The target was a reactive intermediate/imine deaminase from Actinomycetota.

Target sequence: MAGPYSVVREAGDLVFVSGQLPIDPETGATPEGIEAQTLVALRNLEAAVISAGLTKDDIVKTTVFMTDFAEFPAMNAAYAGFFGEPYPARSAMEVGALAAGAAIEIEAIARRS

Starting antibody Fv, with VH and VL each numbered sequentially: VH: QVQLQESGPGLVKPSETLSLTCTVSGFSIKDSGWHWVRQAPGKGLEWLGVIKVGTPTKYNTPFTSRLTISVDTSKNQFSLKLSSVTAADTAVYYCARSDLWALAHWGQGTLVTVSS VL: EIVLTQSPDFQSVTPKEKVTITCRASQSVEYWLHWYQQKPDQSPKLLIKHVRVLESGIPSRFSGSGSGTDFTLTINSLEAEDAATYYCQQILLGQSTFGQGTKLEIK

Every structure here came from a model, and every effect on binding was predicted from those structures rather than measured.

The first variant carried VH S98D in CDR-H3, where the serine formed a hydrogen bond with the target's E26. Predicted affinity decreased sharply, and the starting design remained the incumbent. The variant could not be placed on the target with confidence. A likely reason is that aspartate removed a hydrogen bond donor and set a negative charge beside an already negative glutamate.

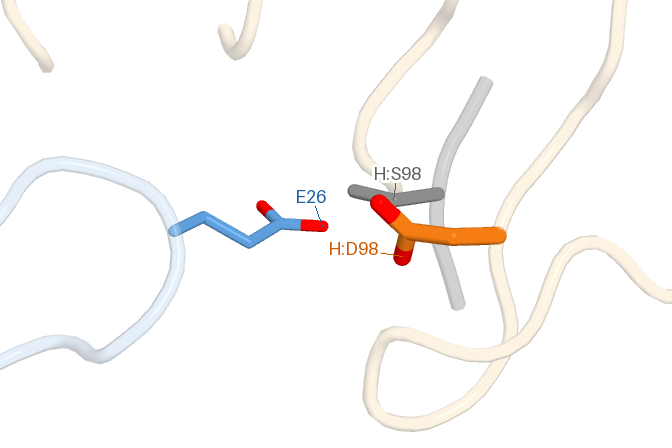
VH S98D beside target E26, with the old side chain in gray, the new one in orange and the target residue in blue. Dashes in these pictures mark polar contacts in a single prediction; the text counts only contacts that most of the models share.

VL I91H replaced a CDR-L3 isoleucine that rested against target E26. This variant outperformed the starting design in silico and became the incumbent. The histidine kept the contact and added a hydrogen bond to the backbone of E26. It probably helped by offering a polar partner where isoleucine had offered only hydrocarbon.

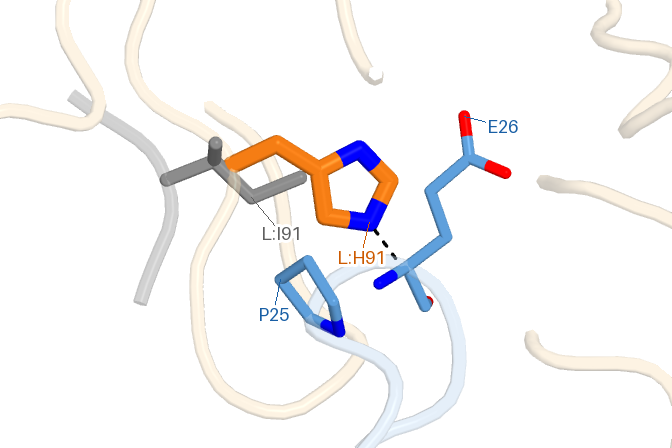
VL I91H with target P25 and E26.

In CDR-H1, VH H35N changed a histidine that lay against target E26 and hydrogen-bonded to it. The replacement was predicted to be severely damaging. No reliable binding geometry emerged. Asparagine can also donate hydrogen bonds, but it is shorter and has no ring, so it may have failed to reach the glutamate or fill the space beside it.

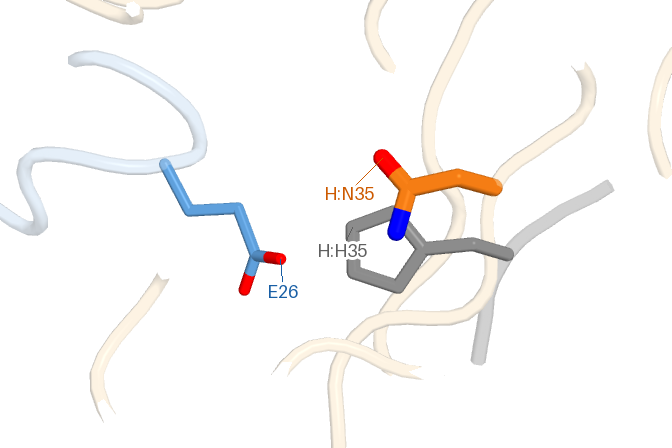
VH H35N next to target E26.

VH L100K exchanged a CDR-H3 leucine that touched E46 and I50 on a target helix. The variant was predicted to bind far worse than the incumbent, and its position on the target was uncertain. Although lysine might in principle pair with E46, the result suggests that this spot depended on nonpolar packing, with little room for a charged tip that prefers water.

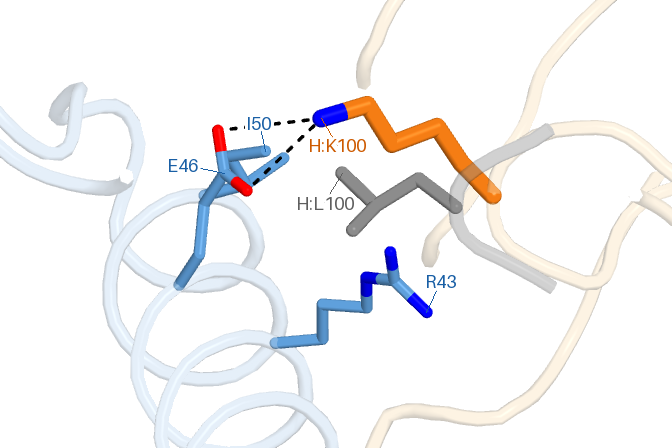
VH L100K with target R43, E46 and I50.

VL H91R put arginine in place of the histidine that contacted target E26 and bonded to its backbone. Predicted affinity decreased steeply, so the histidine stayed. There was no trustworthy complex to inspect. Since both isoleucine and histidine had fitted here, arginine was plausibly too long, or its charge too costly to bury, even near a glutamate.

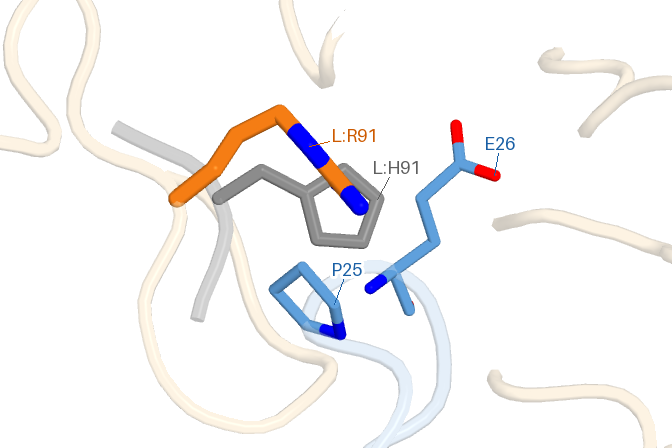
VL H91R alongside target P25 and E26.

VL G94N added a side chain to a CDR-L3 glycine whose backbone hydrogen-bonded to the backbone of target P25. It underperformed the incumbent in silico. The asparagine touched target T27 and bonded to the backbone of G28, while VH T55 gained a contact with target A29, but the bond to P25 was gone. The loop seems to have shifted to accommodate the side chain, and the new contacts did not repay the loss.

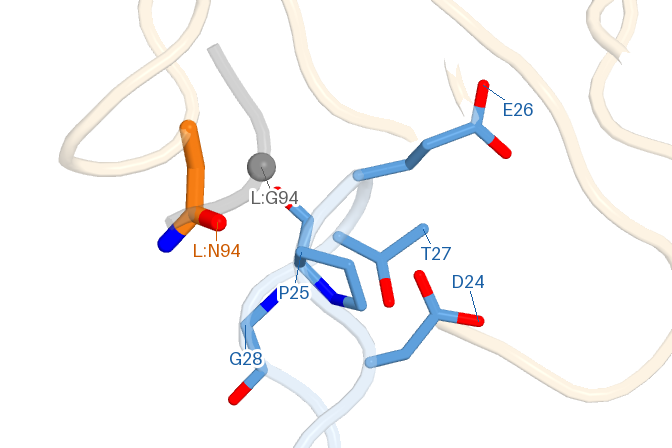
VL G94N against the target loop from D24 to G28.

VL G94E replaced the same glycine, with its backbone bond to target P25, by glutamate. This variant was also predicted to bind worse. The glutamate only grazed target residues P25 to G28, and the bond to P25 again disappeared, although VH K52 gained packing against target D24. Two different side chains had cost the same bond, which suggested that it relied on glycine's small size or backbone flexibility.

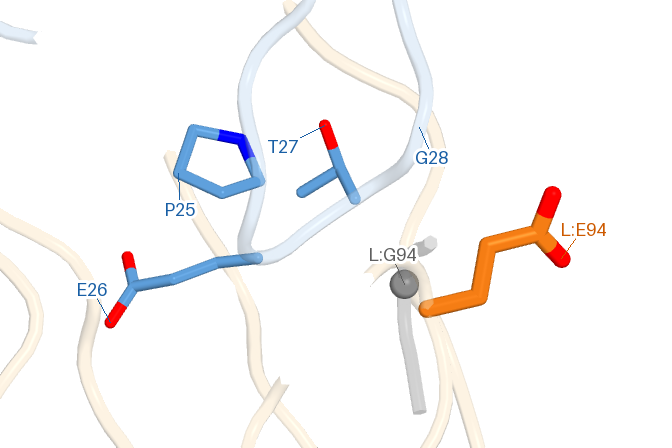
VL G94E with target P25, E26, T27 and G28.

VH V50K altered a CDR-H2 valine that made only glancing contact with target E26. The replacement was predicted to be highly damaging, and modelling did not settle on a bound arrangement. Opposite charges might have attracted, but E26 already had several partners, including VH K52. Another lysine may have crowded them and repelled that neighbor.

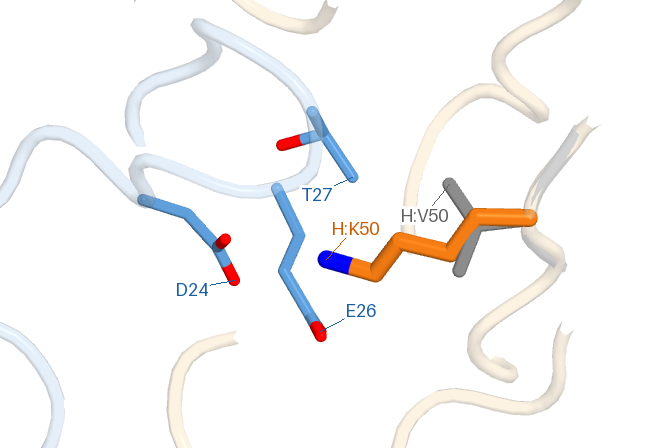
VH V50K laid onto the incumbent's pose, with target D24, E26 and T27.

In CDR-L1, VL Y31R replaced a tyrosine that lay across target V7, A47, A48 and S51. Predicted affinity was essentially unchanged, and the incumbent was kept. Arginine held on to A47 and A48 and hydrogen-bonded to target Q20 and the backbone of N44. Elsewhere, VH L100 reached target R43, while VH W101 traded packing on target D24 for a hydrogen bond and touched N44. These gains apparently balanced the lost contacts with V7 and S51.

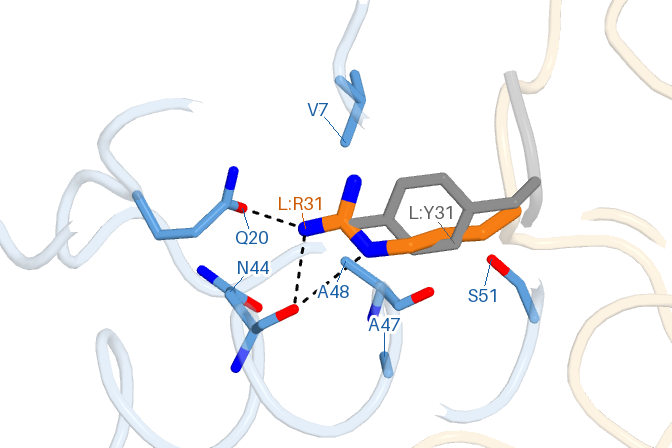
VL Y31R among target V7, Q20, N44, A47, A48 and S51.

VH K52Y swapped out the CDR-H2 lysine that formed salt bridges with target D24 and E26. The variant underperformed by a wide margin in silico and gave no dependable model of the complex. Tyrosine is neutral and bulky, so it presumably left both acidic side chains without the countercharge that lysine had supplied.

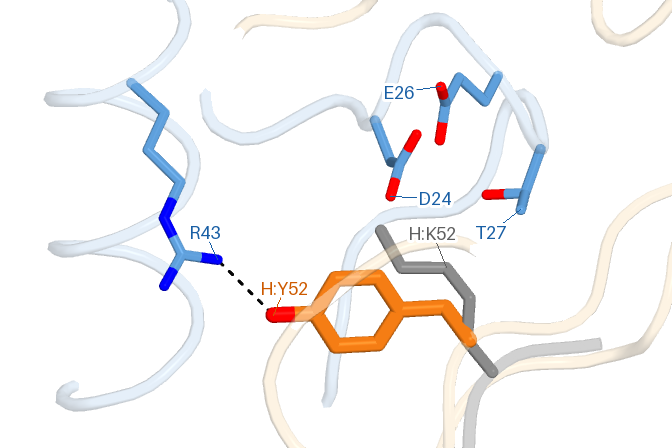
VH K52Y with target D24, E26, T27 and R43.

VL G94F placed an aromatic ring at the glycine that bonded to the backbone of target P25. It was predicted to bind much worse, and its contacts could not be assigned with confidence. Phenylalanine was the largest residue tried here and fared worst, consistent with a close approach between two backbones that left little space for any side chain.

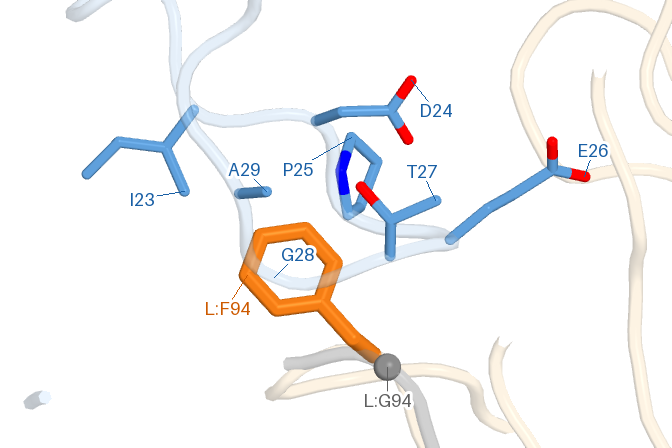
VL G94F laid onto the incumbent's pose, with target residues I23 to A29.

VH W101Y changed the CDR-H3 tryptophan that sat against target D24, P25, E26 and R43. Predicted affinity increased, and this variant became the incumbent, carrying VL I91H with it. Tyrosine gave up D24 but retained the other contacts and added a hydrogen bond to target N44. VH L100 also gained contact with R43. The smaller ring probably preserved enough packing while bringing its hydroxyl within reach of a polar partner on the helix.

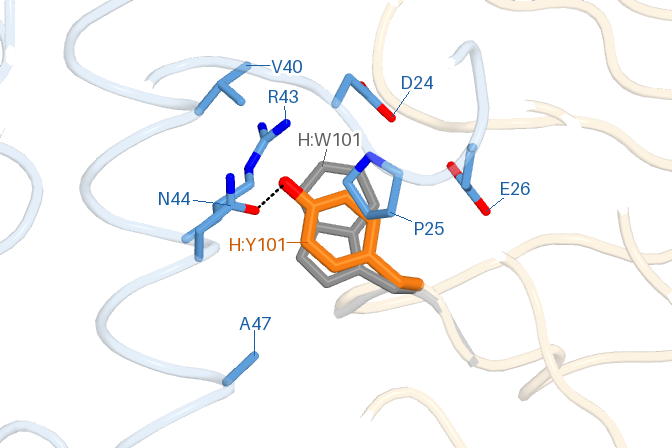
VH W101Y with nearby target residues, including D24, P25, E26, R43 and N44.

VL Y31V shortened the tyrosine that covered target V7, A47, A48 and S51. The replacement was predicted to be tolerated, with no real gain, and was not carried forward. Valine touched only S51. The contacts do not explain why losing so much packing cost so little, but together with the arginine variant, this suggested a permissive position.

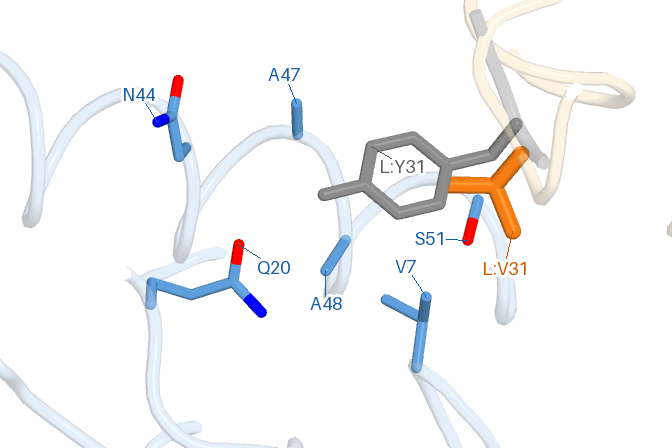
VL Y31V with target residues including V7, A47, A48 and S51.

In CDR-L2, VL V53G removed a valine side chain that leaned on target I50. Predicted affinity increased greatly, making this variant the new incumbent. The glycine itself hardly met I50, but the framework residue VL K49 now lay against it, and VL R52 gained contact with target G53. Removing the valine may have relieved crowding or freed the loop, letting its neighbors settle onto the end of the helix.

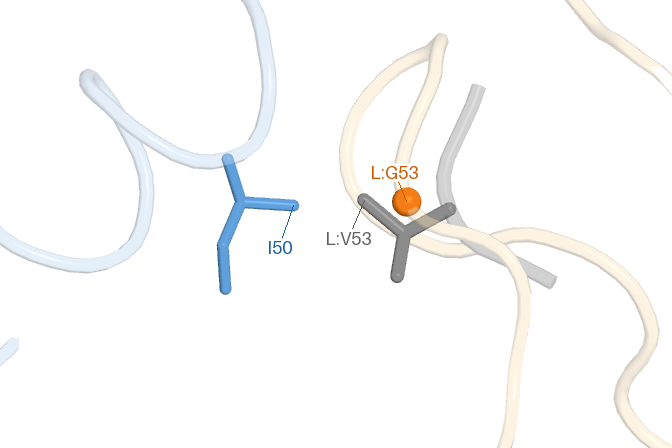
VL V53G beside target I50.

VL L93Y replaced a CDR-L3 leucine that touched target M1 and shared a backbone-to-backbone hydrogen bond with P25. It performed about as well as the incumbent in silico, so the leucine was retained. Tyrosine kept the P25 bond and exchanged the packing on M1 for a hydrogen bond to its backbone. The useful interaction here probably came from the main chain, which both residues supplied.

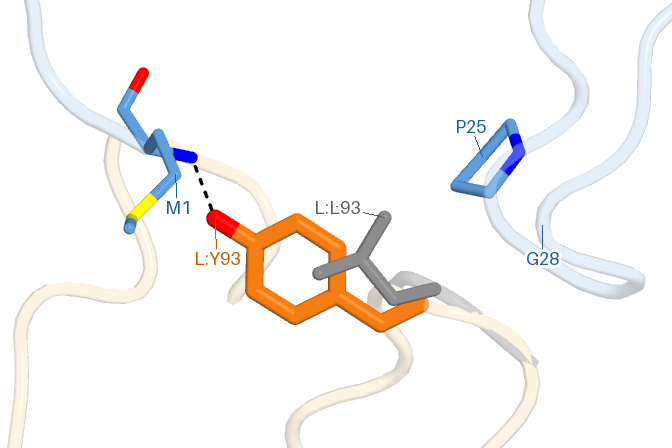
VL L93Y with target M1, P25 and G28.

VL H50M changed a CDR-L2 histidine in contact with target A47, I50 and S51. The variant was predicted to bind about equally well, and the incumbent stood. Methionine covered the same residues. VL E30 gained a hydrogen bond to the backbone of target M1, while VL W32 lost contact with target N44. Filling this space seemed to matter more than the histidine's polarity.

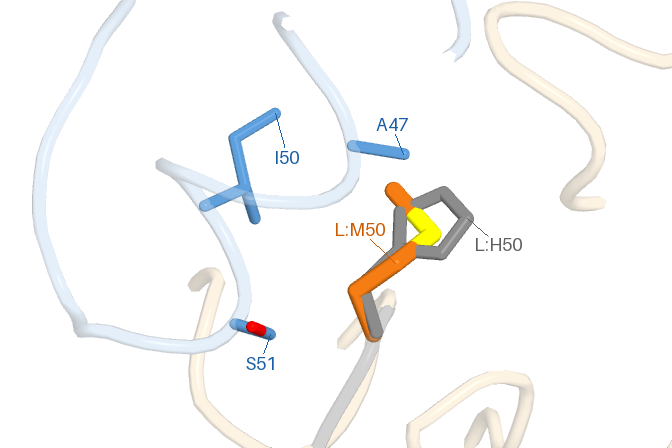
VL H50M against target A47, I50 and S51.

VH Y101L substituted leucine for the tyrosine that contacted target P25, E26, R43 and N44 and hydrogen-bonded to N44. Predicted affinity decreased, and the tyrosine stayed. Leucine reached only P25 and E26, and new packing by VH H35 and VH V50 against E26 did not compensate. Both aromatic residues had spanned the target's loop and helix, which leucine appeared too short to do.

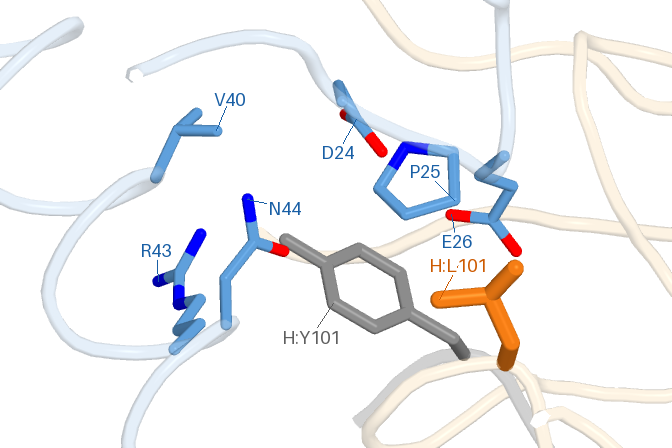
VH Y101L with target D24, P25, E26, V40, R43 and N44.

The best design overall combined VH W101Y + VL V53G + VL I91H. It was predicted to bind far better than the starting design, and its interface was modelled with confidence.

Its sequence: VH: QVQLQESGPGLVKPSETLSLTCTVSGFSIKDSGWHWVRQAPGKGLEWLGVIKVGTPTKYNTPFTSRLTISVDTSKNQFSLKLSSVTAADTAVYYCARSDLYALAHWGQGTLVTVSS VL: EIVLTQSPDFQSVTPKEKVTITCRASQSVEYWLHWYQQKPDQSPKLLIKHVRGLESGIPSRFSGSGSGTDFTLTINSLEAEDAATYYCQQHLLGQSTFGQGTKLEIK

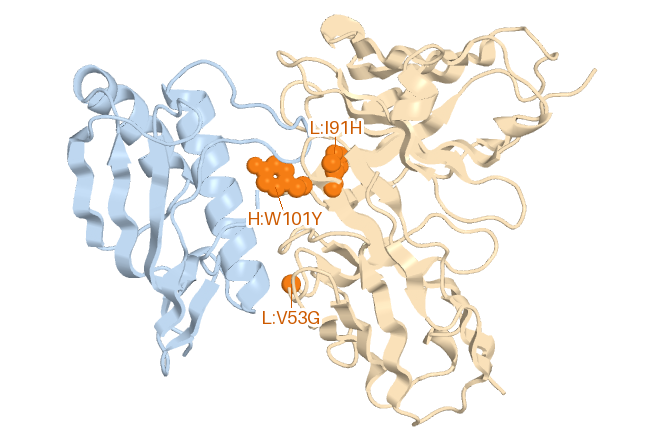
The whole final complex, with the target in pale blue, the binder in pale orange and the side chains that differ from the start as orange spheres.

Taken together, the predictions favored a binder that surrounds the target's D24 to T27 loop, and E26 above all, with well-fitted polar partners. That meant lysine at VH 52 for the salt bridges, histidine at VH 35 and serine at VH 98 for hydrogen bonds, and histidine at VL 91 for the E26 backbone. They also favored glycine at VL 94, which joined VL 93 in bonding to the backbone of target P25.

Along the target helix, the preferred residues were tyrosine at VH 101 to link the loop with target N44, a nonpolar leucine at VH 100, and glycine at VL 53, apparently to let neighboring residues close in. VL 31, VL 50 and VL 93 accepted the alternatives tried, without predicted benefit. The changes to avoid were an acid beside target E26, the loss of its polar partners, a side chain at VL 94, and leucine in place of the ring at VH 101. Long positive side chains at VH 50, VH 100 and VL 91 were also predicted to be very damaging, even though each position lay near a target glutamate.